Substitutions in a minibinder directed at ribonuclease P protein component 1

The target was ribonuclease P protein component 1 from a DPANN-group archaeon, and the sequence used may represent one domain of it. The site considered here consists largely of β-strand, bordered by loops and short helical stretches. All structures and binding effects described below were computed, and none was measured.

Target sequence: MKHKLSDVLKHEFVGREIEIISCTNPSLVGKKGVVVDETKNTFTIDEKGTFKKVLKSHIIFRTKFQGKVLEIDGKELVFRPEDRIKRR

Starting binder sequence: MEEEVFNFPRFTVIPIREPNWLEIVIRKRGSEREFIWDISVPPSKVSVKKIEERDNRAHIEVLIEGELFSLEVDENFRVQ

Co-folded model of the target and the binder:
């Protein structure tokens, strides 16, 4: 079953730590860092001074959200995210 | 693995092709820090259209399964 993704979509991920727990590129599994940038299709994380830009649709990652640890399939964050979240 | 290195005055860009993914490594010259674009799609489905340095920024364009993606990274590794 999906997590409460609609709640997560209302919040940006910049500034949050994530841990990649599954990825098409297996060398990324276990990497964790703070998200420093987010686009429609990508996260950029800062892992101890190395910035890694990854495609959301190819990772499952772990993060804390509202006091809970969630495992999120990054495919769920690609769909039409920006106009709902940003009101500038 | 076969590497092609693009050396510019401020950046070095290295596309690294693995069997099932492509990584584009961007390194600021004189720095130990790297920006890595991990494109988790087989390289046969990716066409690198542009790697250049312009206005003190690294500019990279790729087609991923027919869709164009652009990346522009400044000296502080800010993405545009």
């Amino acid at each position: 079953m999906k997590h409460k993704l609609s709640d997560v979509l209302k919040h940006e991920f910049v500034g949050r730590e994530i841990e990649i727990i599954s990825c098409t590129n297996p060398s990324l599994v276990g990497k964790k860092g703070v998200v420093v940038d987010e686009t429609k299709n990508t996260f950029t994380i800062d892992e101890k001074g190395t910035f890694k830009k990854v495609l959301k649709s190819h990772i499952i990652f772990r993060t804390k959200f509202q006091g809970k640890v969630l495992e999120i399939d990054g495919k769920e964050l690609v769909f039409r995210p920006e106009d709902r979240i940003k009101r500038r | 693995m076969e590497e092609e290195v693009f050396n510019f005055p401020r950046f070095t860009v290295i596309p690294i092709r693995e069997p099932n993914w492509l990584e584009i490594v961007i390194r600021k010259r004189g720095s130990e820090r790297e920006f890595i674009w991990d494109i988790s799609v087989p390289p046969s489905k990716v066409s690198v259209k542009k790697i250049e340095e312009r206005d003190n920024r690294a500019h990279i364009e790729v087609l991923i399964e027919g869709e164009l993606f652009s990346l522009e990274v400044d000296e502080n590794f800010r993405v545009q």

The 80-residue starting binder could not be placed on the target with confidence. Each variant was built on, and compared with, the best design up to that point, termed the baseline. Substitutions always refer to the binder.

Variant 1. The binder received N20→Y, and the predicted outcome for binding was essentially no change. An aromatic ring replaced a small amide in a loop, but the binding mode remained undefined. The substitution was not retained.

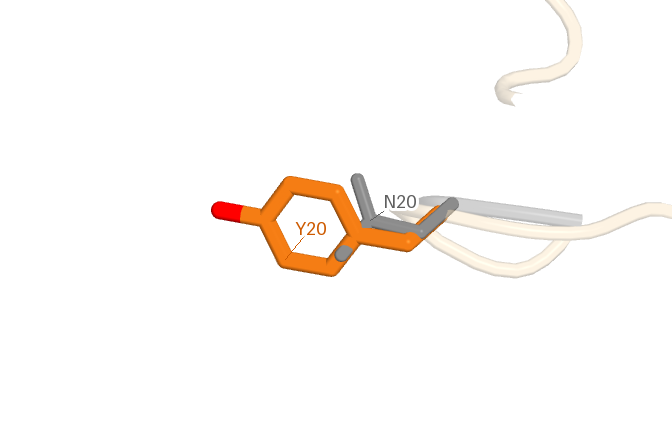
N20→Y, with no target residue near enough to draw; close-ups show old side chains in gray, new ones in orange and target residues in blue. Throughout, dashed lines are the polar contacts of just the one model drawn; the text counts only contacts that most of the models share.

Variant 2. Given W21→S/F35→L/F69→S, the binder was predicted to bind worse. Aromatic rings were removed from a loop, strand 4 and strand 7, which may have cost packing surface. With neither design reliably placed, contacts could not confirm this, and the baseline stood.

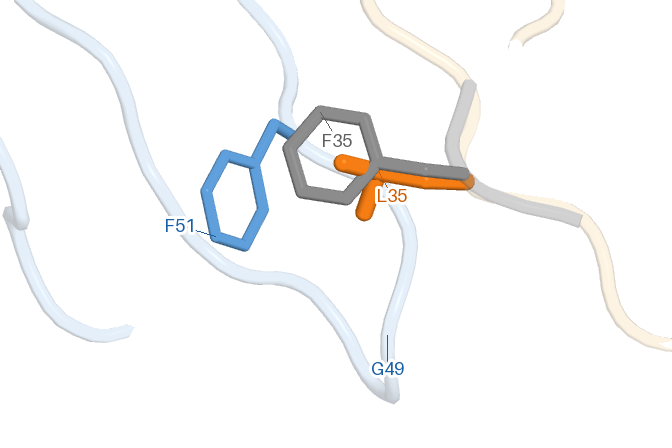
F35→L near target G49 and F51, with the old binder superposed on the new pose.

Variant 3. The N20→S/E34→S/D38→T variant roughly kept its predicted affinity. Small hydroxyl side chains replaced the loop amide and two acids on strand 4. The reduced negative charge did not yield a defined complex, and the set was dropped.

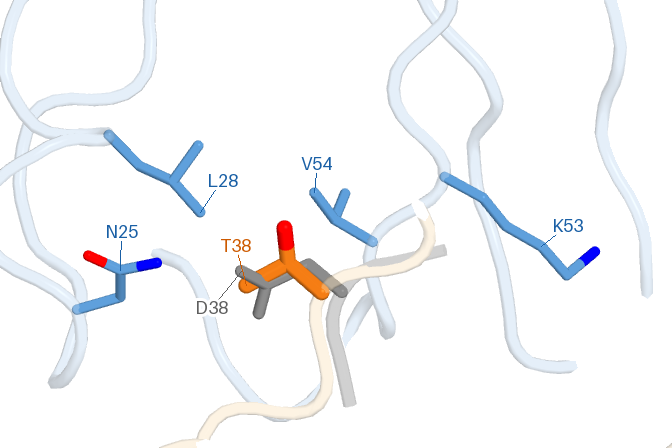
D38→T beside target N25, L28, K53 and V54.

Variant 4. Under I36→F/D38→K/N76→Q, modelled binding was impaired. Strand 4 gained bulk and a charge reversal, while a loop amide was lengthened. No trustworthy contacts were available to explain the decline, and the baseline was kept.

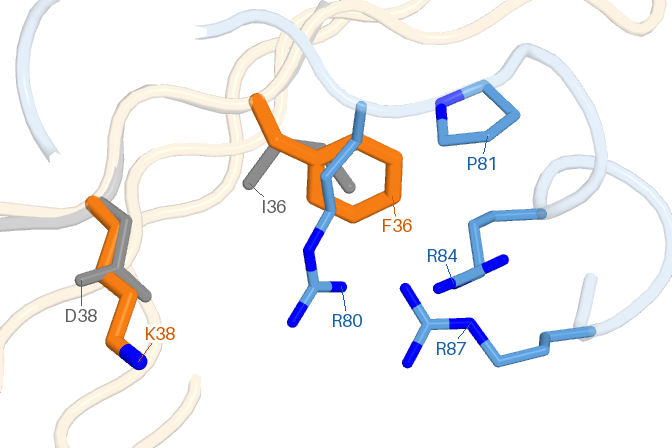
I36→F/D38→K with target R80, P81, R84 and R87, the old binder being superposed on the new pose.

Variant 5. With E34→Q/D38→Q/F77→G, predicted binding fell below the baseline. Two strand 4 acids became neutral amides, and a loop phenylalanine lost its side chain. The pose stayed uncertain, leaving the cause unresolved, and the variant was discarded.

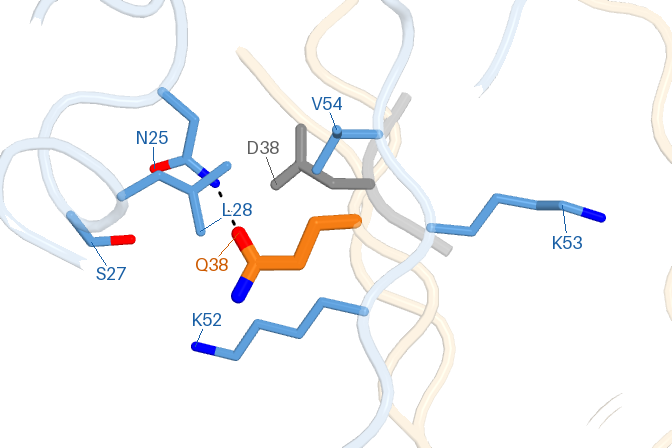
D38→Q among target N25, S27, L28, K52, K53 and V54.

Variant 6. The substitution F69→Y was made, with little change in computed binding. Adding a hydroxyl to this strand 7 ring did not settle the binder on the target, so phenylalanine was kept.

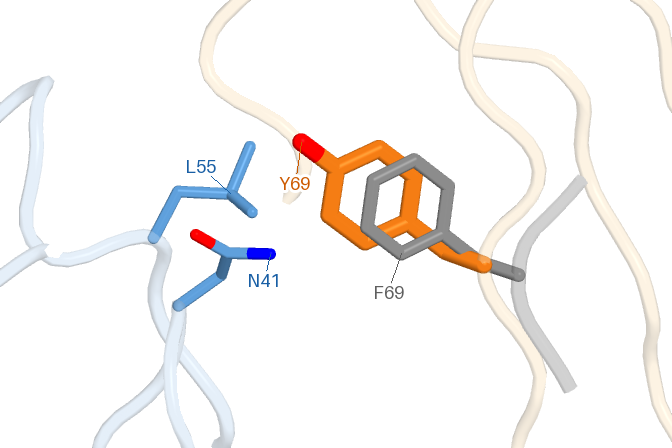
F69→Y next to target N41 and L55.

Variant 7. Carrying N20→Q/F35→Y/I36→Q, the binder was expected to bind about as well as the baseline. A defined pose nevertheless appeared. Binder Q36 formed backbone hydrogen bonds with target F51 and K53, as in a β-sheet, and also rested against T50 and K52, hydrogen-bonding to the latter. Binder Y35 lay against target T44, F51 and K53 and hydrogen-bonded to T44, while binder Q20 only grazed target T24. These contacts brought no clear advantage, and the set was not adopted.

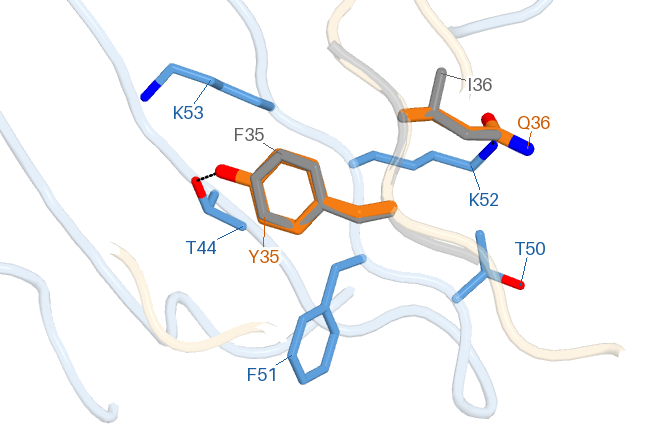
I36→Q/F35→Y with target T44, T50, F51, K52 and K53.

Variant 8. The D38→P/K50→L/F77→L variant lost predicted affinity and was rejected. The substitutions lay in strand 4, strand 5 and a loop, respectively. Proline lacks a backbone NH and generally suits strand pairing poorly, but without a reliable pose for either design, that explanation remained tentative.

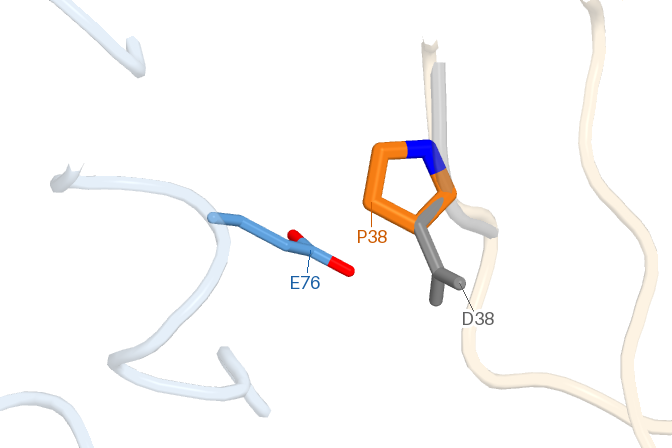
D38→P near target E76, with the old binder superposed on the new pose.

Variant 9. Under E34→R/F35→V/I39→P, predicted binding was weakened. Strand 4 underwent a charge reversal, lost a ring and acquired a proline. Any of these could have contributed, and no dependable interface emerged to distinguish them. The baseline was unchanged.

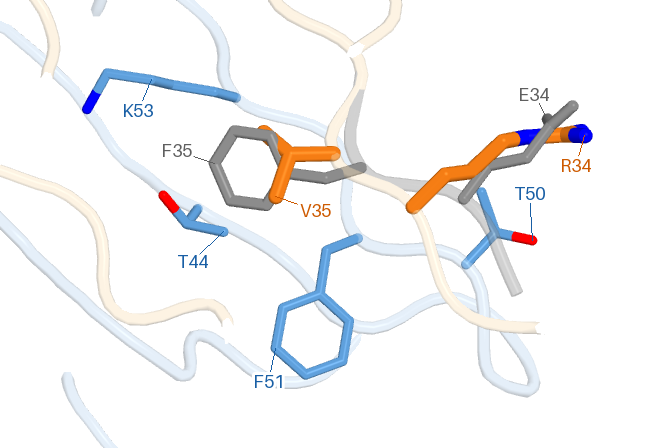
F35→V/E34→R near target T44, T50, F51 and K53.

Variant 10. With W37→F alone, predicted binding rose far above the baseline. The previously unplaced binder now adopted a defined pose, with F37 against target K53 and L55. Along the same strand, binder I36 paired through its backbone with target F51 and K53. Binder D38 added backbone pairing with K53, a hydrogen bond to N25 and packing against N25 and L28. The smaller ring plausibly fitted better than tryptophan against the leucine and the aliphatic part of the lysine, allowing the strands to meet. This variant became the baseline.

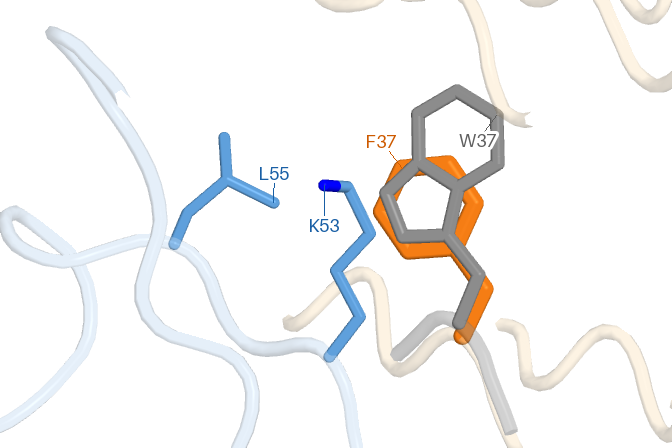
W37→F beside target K53 and L55.

Variant 11. The binder received I36→T/D38→G/R78→N, and the predicted outcome was a large decline. The defined pose disappeared. In the baseline, binder I36 had covered target T50 and D38 had engaged N25 and L28, with both supplying strand pairing, whereas loop residue R78 had no consistent contact. Threonine offers less nonpolar surface, and glycine removes the side chain and loosens a strand, so the strand 4 substitutions were the likelier causes. The set was discarded.

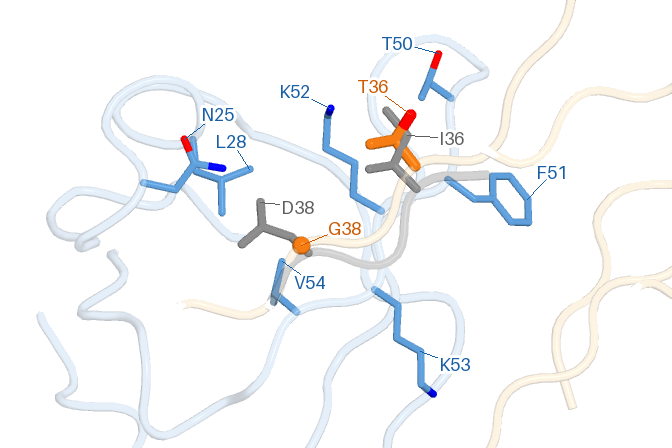
D38→G/I36→T with target N25, L28, T50 and F51–V54, the variant being superposed on the earlier design's pose.

Variant 12. Given F37→H/D38→L/I39→L, the binder was expected to bind far worse. Its placement again became uncertain. Histidine put a more polar ring where binder F37 had met target K53 and L55, and leucine could not reproduce the side-chain hydrogen bonding available to D38 near target N25. Binder I39 had only brushed target H58. The individual effects were not separable, and the baseline was retained.

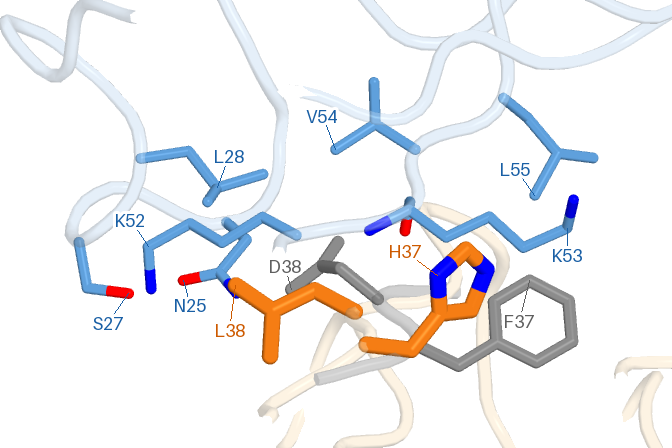
D38→L/F37→H with target N25, S27, L28 and K52–L55, the variant being superposed on the earlier design's pose.

Variant 13. The F35→Y/V41→I/V79→E variant gained predicted affinity. Binder Y35 kept the ring's packing against target T44, F51 and K53 and added a hydrogen bond to T44. Loop residue I41 contacted target H58, as valine had. Binder V79 had made no lasting contact, but E79 formed a salt bridge with target K53 and a hydrogen bond to T44, despite lying near the like-charged D37. The new polar contacts may have outweighed that repulsion and the loss of packing between binder D38 and target N25, although no substitution was tested alone. All three were carried forward.

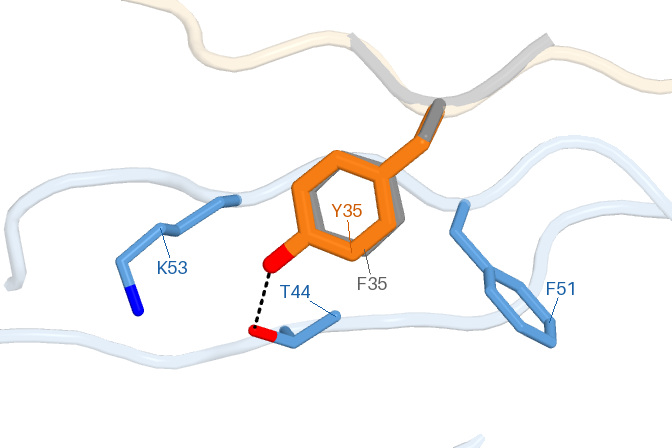
F35→Y with target T44, F51 and K53.

Variant 14. Under P15→V/E34→Q/N56→G, modelled binding was improved. Binder Q34 kept the backbone hydrogen bond that E34 had made with target F51. Positions 15, in strand 2, and 56, in a loop, had no persistent target contact before or after. The contacts at these positions therefore did not explain the gain, which might have arisen within the binder's own fold. This variant became the baseline.

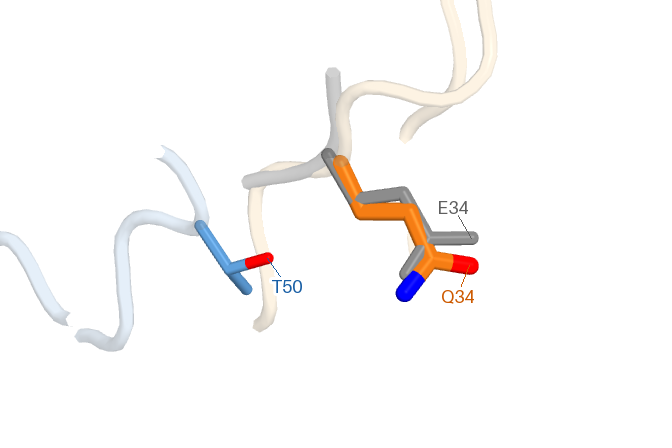
E34→Q near target T50.

Variant 15. With Y35→K/F37→Q/L71→Q, predicted binding dropped far below the baseline. No reliable pose remained. Binder Y35 had packed against target T44, F51 and K53, F37 against K53, and L71, on strand 7, had lightly touched K53. Flexible polar side chains probably stripped away this nonpolar cover, and the new lysine may also have been repelled by target K53. The set was rejected.

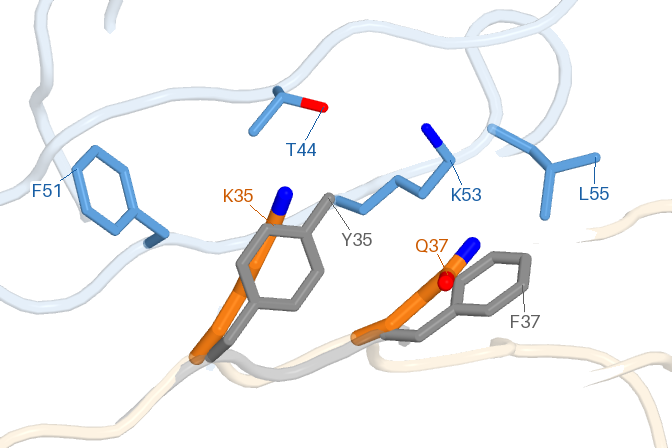
Y35→K/F37→Q with target T44, F51, K53 and L55, the variant being superposed on the earlier design's pose.

Variant 16. The substitutions F37→E/I39→V/E79→D were made, and computed binding declined sharply. The binder could no longer be confidently positioned. Glutamate replaced the ring lying on target K53, and valine shortened the side chain that by then rested on L55. Aspartate kept the charge of binder E79 but had less reach toward target T44 and K53. Any of these could have contributed, and an opposite charge near K53 evidently did not rescue the set, which was discarded.

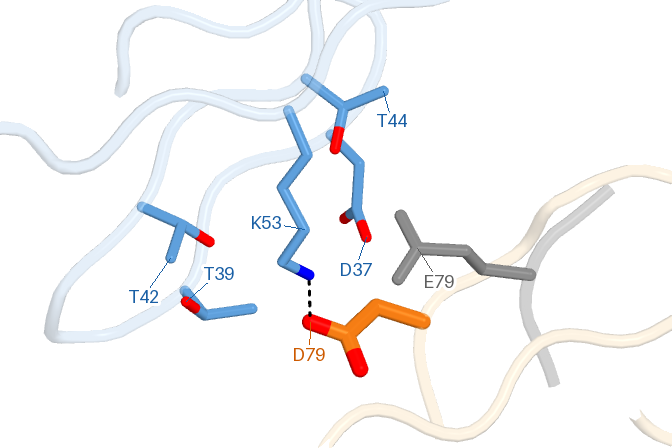
E79→D with target D37, T39, T42, T44 and K53.

The best design overall was variant 14, which carried P15→V/E34→Q/F35→Y/W37→F/V41→I/N56→G/V79→E. It had a confidently modelled interface and was predicted to bind far better than the starting design.

Final binder sequence: MEEEVFNFPRFTVIVIREPNWLEIVIRKRGSERQYIFDISIPPSKVSVKKIEERDGRAHIEVLIEGELFSLEVDENFREQ

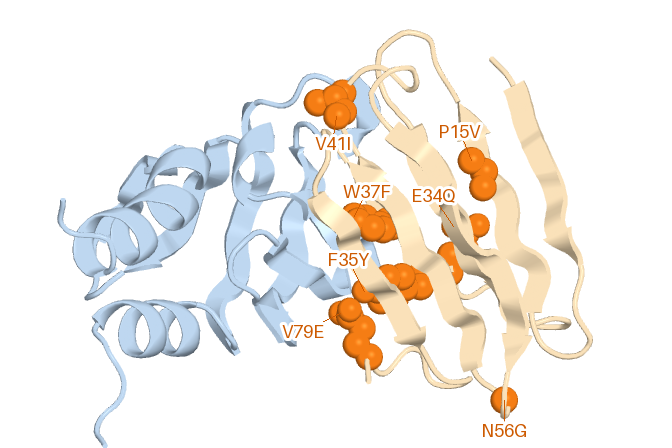
The final complex, with the target in pale blue, the binder in pale orange and side chains differing from the start as orange spheres.

The predictions favored a binder that lays an edge strand along target F51–K53, paired through the backbone at binder positions 34, 36 and 38. On one face of that strand, they favored aromatic rings at position 35, over target T44, F51 and K53, and at position 37, against K53. Phenylalanine in place of tryptophan at 37 was the only gain traced to a single substitution. Tyrosine at 35 belonged to an improved set, but its hydrogen bond to T44 was absent from the final model. On the other face, binder I36 covered target T50, and D38 supplied a short polar side chain for N25.

Around this strand, the models favored nonpolar cover for target L55 from binder I39, I64 and F69, for H58 from I41, for F51 from F77, and for N25 and P26 from W21. Polar contacts lined the rim: binder E79 with target K53 and T44, E23 with N25, E67 with N41, R33 with the G49 backbone, and the S40 backbone with H58. Most of these supporting contacts were not tested individually.

The predictions disfavored sets that put polar or charged residues in place of the rings at 35 and 37, introduced proline or glycine into the pairing strand, or replaced D38 with leucine or lysine. Because those substitutions came in combination, they indicate what to avoid without establishing the cost of each.